A serine, its hydroxyl able to donate and accept hydrogen bonds, lies in a helix beside a largely hydrophobic patch on the target, a STAS domain-containing protein from Nitrospirota. The binder facing this site is a nanobody, numbered here sequentially along its chain rather than by an antibody convention. Every structure and every conclusion about binding that follows comes from computational prediction, not measurement.

Target sequence: MEITNISNSEVTIEGHIKTIEDYQKIKQALNAIIVDGQKKITINIPQSLTMTSSVIGYLLKLVFENKIDLSIMVKDEKLLNLLDVLNLVAVFKVKKM

Starting nanobody: QVQLQESGGGLVQPGGSLRLSCAASGLLSRVLSWSWYRQAPGKERELVATTEYFISEPQYADSVKGRFTISRDNAKNTVSLQMNSLKPEDTAVYYCNLGELADFGVVDYWGQGTQVTVSS

Structure prediction before any mutation:
Amino acid sequence: MEITNISNSEVTIEGHIKTIEDYQKIKQALNAIIVDGQKKITINIPQSLTMTSSVIGYLLKLVFENKIDLSIMVKDEKLLNLLDVLNLVAVFKVKKM
Amino acid sequence: QVQLQESGGGLVQPGGSLRLSCAASGLLSRVLSWSWYRQAPGKERELVATTEYFISEPQYADSVKGRFTISRDNAKNTVSLQMNSLKPEDTAVYYCNLGELADFGVVDYWGQGTQVTVSS
Repeated sequence: MEITNISNSEVTIEGHIKTIEDYQKIKQALNAIIVDGQKKITINIPQSLTMTSSVIGYLLKLVFENKIDLSIMVKDEKLLNLLDVLNLVAVFKVKKM
Repeated sequence: QVQLQESGGGLVQPGGSLRLSCAASGLLSRVLSWSWYRQAPGKERELVATTEYFISEPQYADSVKGRFTISRDNAKNTVSLQMNSLKPEDTAVYYCNLGELADFGVVDYWGQGTQVTVSS
């Protein structure tokens, strides 16, 4: 899994979100954006079928504790359905690519 | 209220095996993960193994890969850790963890811990 900064507030996550290491890379990349002072983050997820509980928990913290305006763009229907079943589509402002 | 109870710890010789179990009681709704952590004297608590509800492949700490196997039984609300080829370095209190999705975050439930001691 690789993360590319598109701008100072937008990242693309390439590959699949499956491991502890994937979570730590995501946390590091988004923490850097927050430390930079951004209040709005867009995350593009073009391939991943899944999201770990650690990533879900971290993103919820960004929304509710750090007050980040989060938007997540997903390609794969399995990931969209996962987020929908968990009632996270509205919280993460999820849209299909 | 969810409560977790570990069992199966004990004293074992190097090269031996143990199987830990953890059972959840109480009402569970949106379980996302089961994990095992351990804490050796003088060290921080570390993740040993985790299984995610939506991810088929478990994840393991490098120090236990190939020796430990996590498995879960969703019908019984249990998780197990099969520990093979045990080493003195595996000596620790082992903790069960359950991650549950709540309205504003993921809530972690912890067991009381079970001692594993690997000594000749």

The serine is target Ser53, and at the outset the binder's Ser33 (CDR1) and Glu52 (CDR2) form hydrogen bonds with it. Binder Leu32, Phe54 and Leu101 gather around target Leu86, while Phe104 of CDR3 rests on target Phe64. Each candidate is made from the running best, initially this starting design, and compared with it.

## Candidate 1: Glu100Asp

The grip of the Glu100Asp variant on the target is predicted to tighten. Neither acid makes a steady contact from this CDR3 position, and binder Arg30 even loses its hydrogen bond to the backbone of target Leu86. The contacts leave the gain unexplained. This candidate becomes the running best.

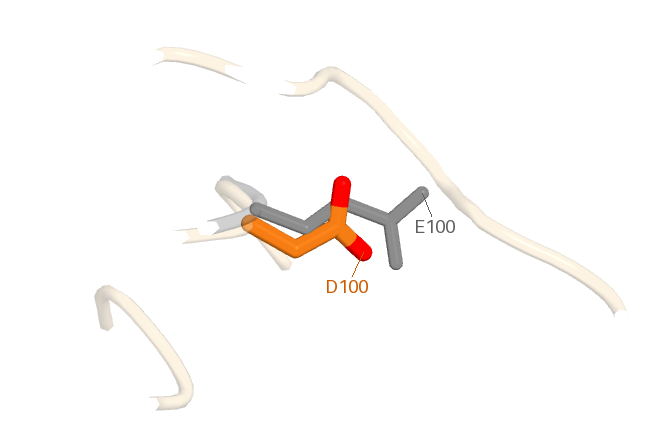
Glu100Asp, with the old side chain gray and the new one orange; target residues, blue in the close-ups, are too distant to appear here. In every panel, a dashed line is a polar contact in that particular model; the discussion ignores those that don't recur across predictions.

## Candidate 2: Ser33Ala

With Ser33Ala, the modelled association with the target deteriorates. Alanine lacks the hydroxyl that bonded to target Ser53 and only grazes that residue. Binder Leu32 gains contact with target Ile56, but this apparently cannot repay the lost hydrogen bond. Ser33 stays.

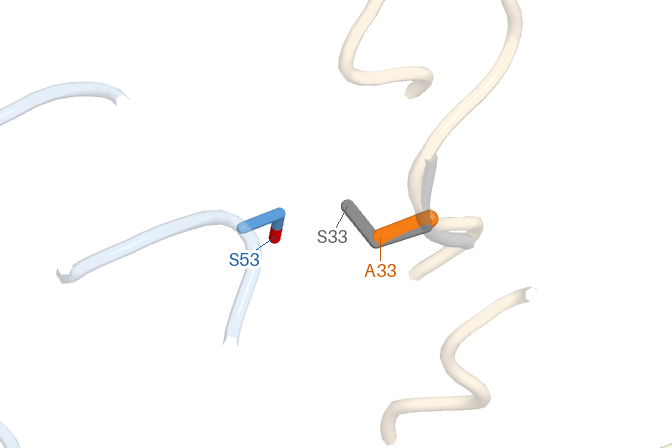
Ser33Ala beside target Ser53.

## Candidate 3: Leu28Ile and Gly99His

Predicted binding by the Leu28Ile and Gly99His variant surpasses that of the running best. Position 28 in CDR1 has no steady contact with either side chain. In CDR3, where glycine offered none, His99 lays its ring against target Ser53 and hydrogen-bonds to it, while binder Leu32 reaches target Ile56. The histidine is the likelier contributor, although neither substitution is tested alone. Both are carried forward.

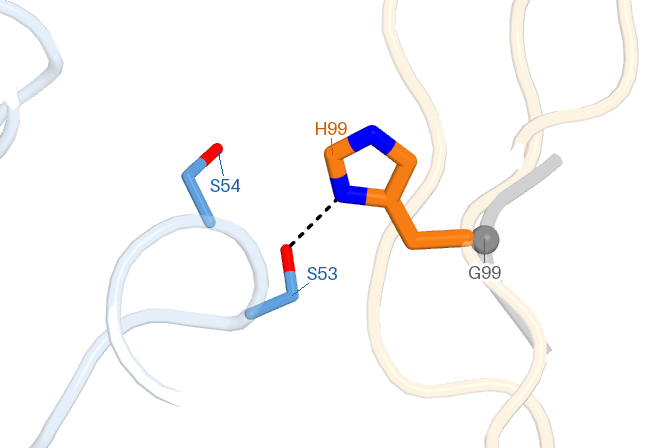
Gly99His near target Ser53 and Ser54.

## Candidate 4: Glu52Asp

For Glu52Asp, the prediction is much weaker binding. Aspartate keeps the hydrogen bonds to the side chain and backbone of target Ser53, along with contact to Thr52, but no longer nestles against the serine. The nanobody shifts, gaining a salt bridge from its Glu44 to target Lys27 while its Arg30 and Leu32 lose packing contacts. The shorter acid probably holds its bonds only by pulling the binder out of position. Glu52 is retained.

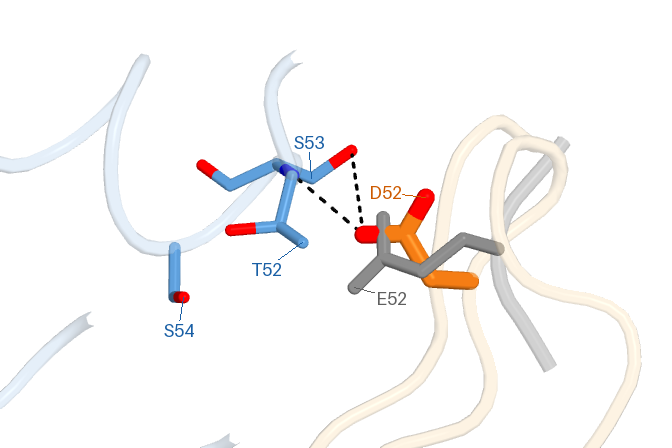
Glu52Asp with target Thr52, Ser53 and Ser54.

## Candidate 5: Ile55Leu and Leu101Glu

Introduced together, Ile55Leu and Leu101Glu are a predicted setback for binding. In CDR2, the new leucine trades target Thr50 for Lys18 and Thr52. In CDR3, Glu101 still lies against target Leu86, but brings a charge to a nonpolar surface, where shedding water is costly. Binder Arg30 and Leu32 also lose contacts. The charge is a plausible cause, though the two effects cannot be separated, and the pair is dropped.

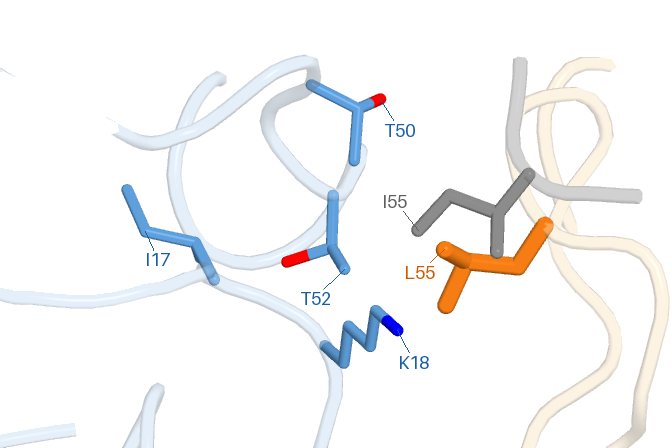
Ile55Leu among target Ile17, Lys18, Thr50 and Thr52.

## Candidate 6: Leu101Gln and Phe104Leu

The computed grip of the Leu101Gln and Phe104Leu variant loosens greatly. Gln101 remains on target Leu86 and adds a hydrogen bond to the backbone of Val85. Leu104, however, gives up the aromatic contact with target Phe64 and merely brushes Asn87. The binder moves, bringing its Asp62 near the like charge of target Glu21. One added hydrogen bond seems poor compensation for reduced hydrophobic cover, and neither substitution is kept.

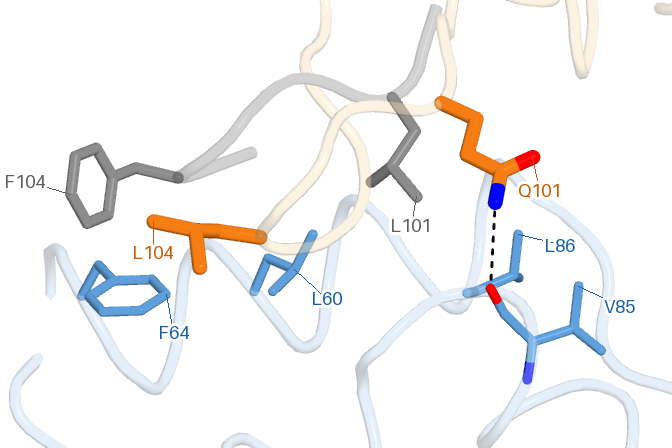
Leu101Gln and Phe104Leu with target Leu60, Phe64, Val85 and Leu86.

## Candidate 7: Phe54Leu

With Phe54Leu, association is predicted to deteriorate. This CDR2 leucine preserves the contacts with target Leu82 and Leu86 and adds Met51, while binder Gln59 loses a hydrogen bond to the backbone of target Ile20. Touching more residues need not mean a closer fit, and the broad aromatic ring may cover the two leucines better. Phe54 remains.

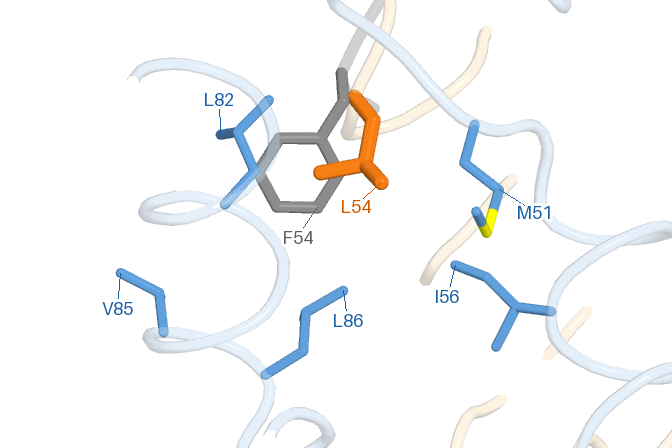
Phe54Leu facing target Met51, Ile56, Leu82, Val85 and Leu86.

## Candidate 8: Glu52Ile and Ile55Leu

Predicted binding by the Glu52Ile and Ile55Leu variant falls far behind that of the running best. No reliable complex emerges, so the new contacts cannot be read. Isoleucine cannot reproduce the glutamate's hydrogen bonds to target Ser53, which is the more obvious liability, but altering the residue that rested on target Thr50 may contribute. Both are discarded.

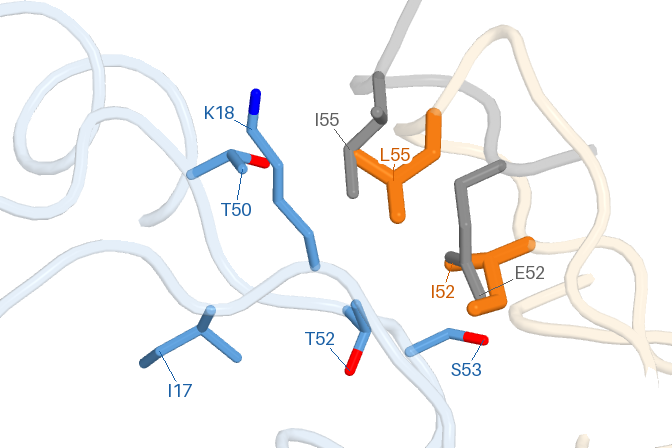
Glu52Ile and Ile55Leu with target Ile17, Lys18, Thr50, Thr52 and Ser53.

## Candidate 9: Arg30Ser and Phe104Tyr

For Arg30Ser with Phe104Tyr, the computed verdict is a large loss of binding. In the running best, Arg30 of CDR1 lies along target Leu86 and hydrogen-bonds to the backbone of Val85; the short serine holds neither. Tyr104 keeps the ring contact with target Phe64. Suspicion therefore falls on losing the arginine's reach, although this pair alone cannot establish that. The running best is unchanged.

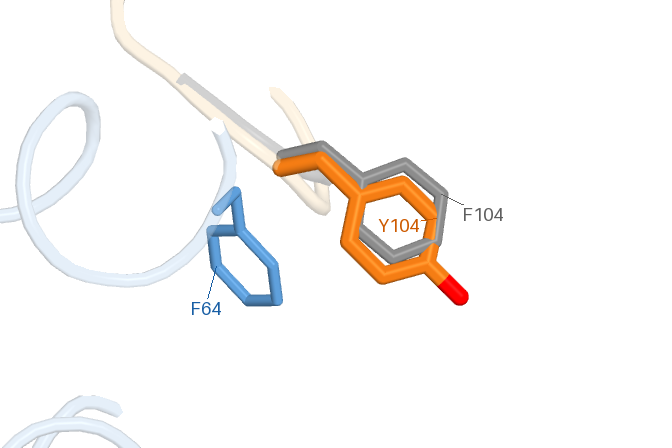
Phe104Tyr against target Phe64.

## Candidate 10: Ser33Phe and His99Asn

Made together, Ser33Phe and His99Asn are a severe setback for predicted binding. Both original binder residues hydrogen-bonded to target Ser53, and the variant finds no dependable placement. A bulky phenyl ring may crowd the space that suited a small hydroxyl, and asparagine may not reach as histidine does. Their separate costs are unknown, and neither is adopted.

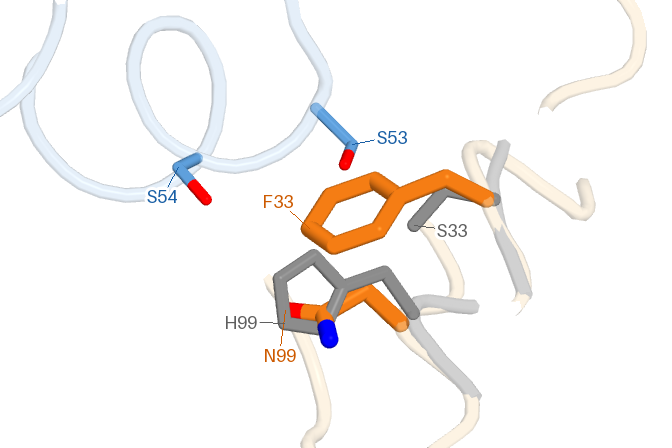
Ser33Phe and His99Asn near target Ser53 and Ser54, with the variant laid onto the earlier design's pose.

## Candidate 11: Gly105Gln

The modelled grip of the Gly105Gln variant tightens. Like the glycine, this CDR3 glutamine only skims target Leu60. Its neighbor Phe104, however, now meets target Leu88 and Val91 as well as Phe64. Replacing a flexible glycine may settle the loop so that the ring sits more fully in the hydrophobic patch. Although binder Leu32 leaves target Ile56 and Gln59 loses its backbone hydrogen bond, this candidate becomes the running best.

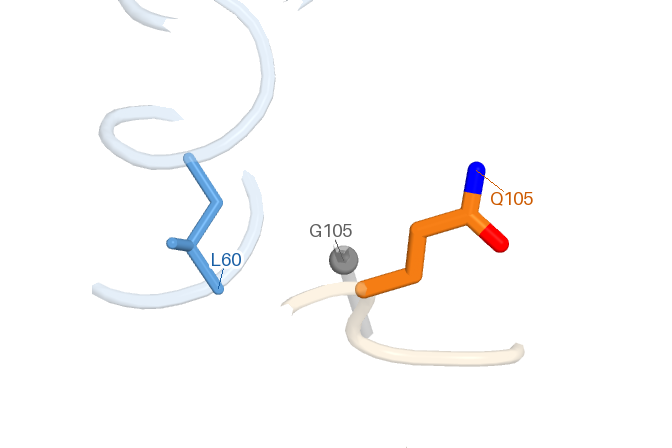
Gly105Gln beside target Leu60.

## Candidate 12: Phe104Tyr

With Phe104Tyr alone, the predicted association holds roughly steady. Tyrosine keeps target Phe64, Leu88 and Val91 and adds Leu60, so the patch appears to accept either ring. This points further to Arg30Ser as the liability in candidate 9, although that binder still had Gly105. With no clear gain, Phe104 stays.

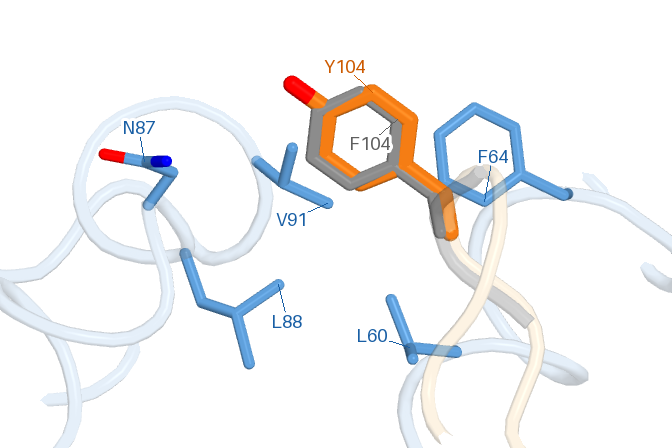
Phe104Tyr among target Leu60, Phe64, Asn87, Leu88 and Val91.

## Candidate 13: Ile55Gln and Gln59Thr

Computed binding by the Ile55Gln and Gln59Thr variant resembles that of the running best. Gln55 stays against target Thr50 and adds hydrogen bonds to it and to the backbone of Ile17. Thr59, also in CDR2, gives up target Thr19 and scarcely reaches Lys18. Gain and loss may cancel, or bonds to these loops may be worth little in competition with water. The pair is not carried forward.

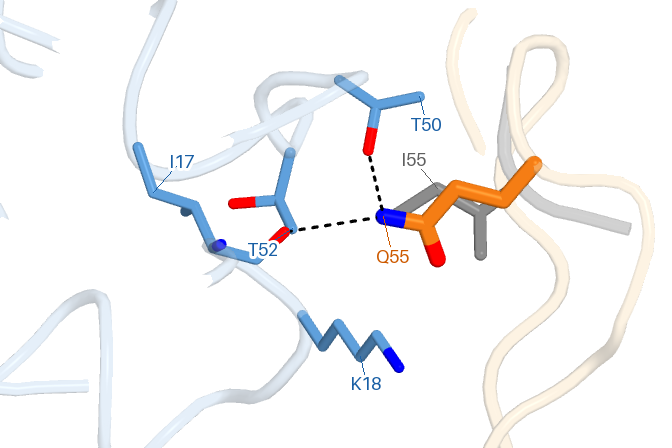
Ile55Gln with target Ile17, Lys18, Thr50 and Thr52.

## Candidate 14: Leu32Tyr

For Leu32Tyr, binding is predicted to weaken sharply. The CDR1 leucine fits against both target Ser53 and Leu86, whereas the tyrosine variant yields no trustworthy complex. The larger, rigid side chain is probably too bulky for this junction of polar and nonpolar surfaces. Leu32 is kept.

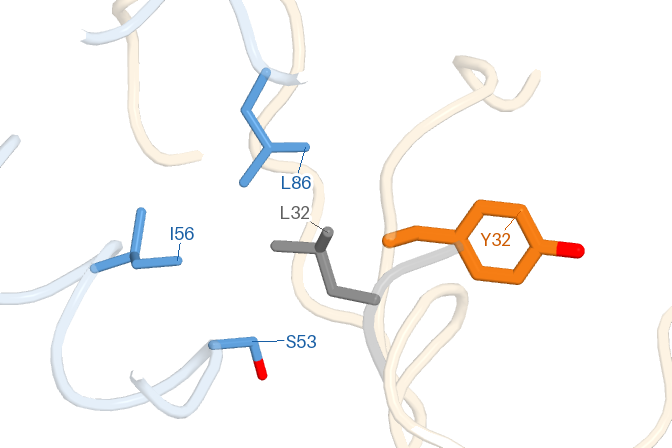
Leu32Tyr near target Ser53, Ile56 and Leu86.

## Candidate 15: Leu101Ile

Introduced into this binder, Leu101Ile is a setback for modelled binding. Leucine sits firmly on target Leu86, while its isomer makes only glancing contact with Ile56, Leu60 and Leu86. Hydrophobicity alone seems insufficient, since branching nearer the backbone changes where the side chain can lie. Leu101 stays.

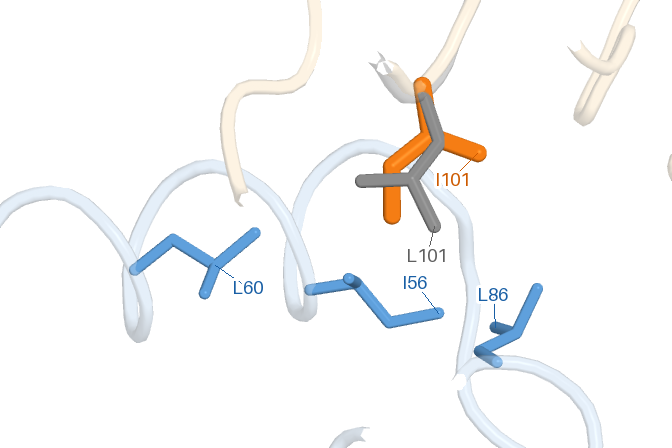
Leu101Ile facing target Ile56, Leu60 and Leu86.

## Candidate 16: Glu52Thr

The predicted grip of the Glu52Thr variant loosens drastically, and no convincing bound arrangement is found. Threonine is polar, but short and uncharged. Together with the aspartate and isoleucine variants, it suggests that engaging target Ser53 takes both the length and the carboxylate of glutamate. The substitution is rejected.

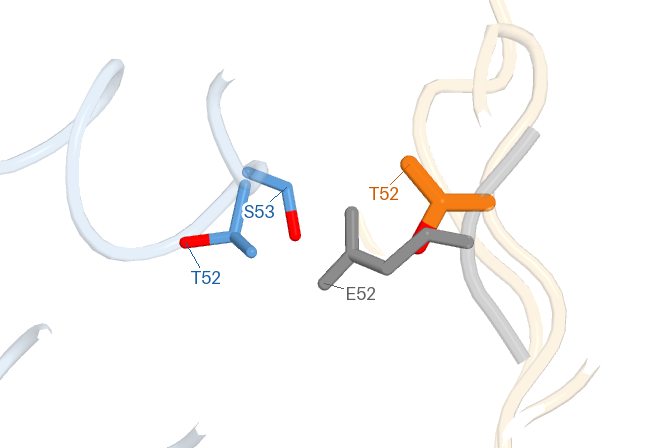
Glu52Thr beside target Thr52 and Ser53.

## What the target favors

The best design overall is candidate 11, which carries Leu28Ile, Gly99His, Glu100Asp and Gly105Gln and is predicted to bind far better than the start, with a confidently modelled interface.

Final nanobody: QVQLQESGGGLVQPGGSLRLSCAASGLISRVLSWSWYRQAPGKERELVATTEYFISEPQYADSVKGRFTISRDNAKNTVSLQMNSLKPEDTAVYYCNLHDLADFQVVDYWGQGTQVTVSS

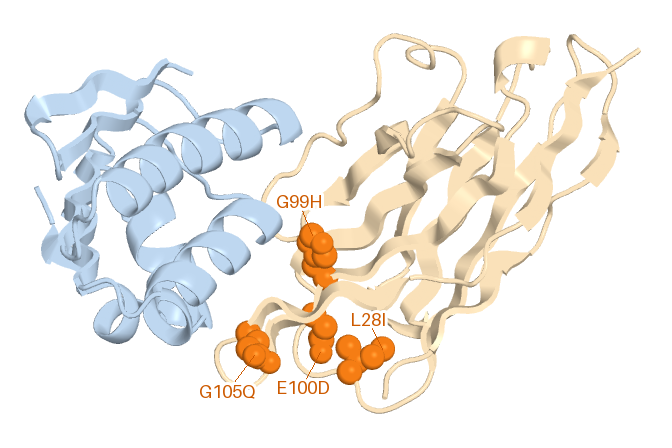
The final complex, with the target pale blue, the binder pale orange and the side chains that differ from the start as orange spheres.

Around target Ser53, the predictions favor hydrogen-bonding partners of the proper reach: a small serine at binder position 33, a full-length glutamate at 52 and probably histidine at 99. Around target Leu86, they favor leucines at binder positions 32 and 101, phenylalanine at 54 and, less certainly, arginine at 30. The target's Phe64, Leu88 and Val91 suit an aromatic ring at binder position 104, either phenylalanine or tyrosine, apparently helped by glutamine in place of glycine at 105. Aspartate is preferred to glutamate at 100 for reasons the contacts do not reveal, and positions 55 and 59 appear to allow some variation.

The same predictions argue against shortening binder Glu52, removing the hydroxyl of Ser33, enlarging Leu32 or trading the aromatic rings for leucine. At binder position 101, they disfavor isoleucine and, on evidence from paired substitutions only, polar or charged side chains.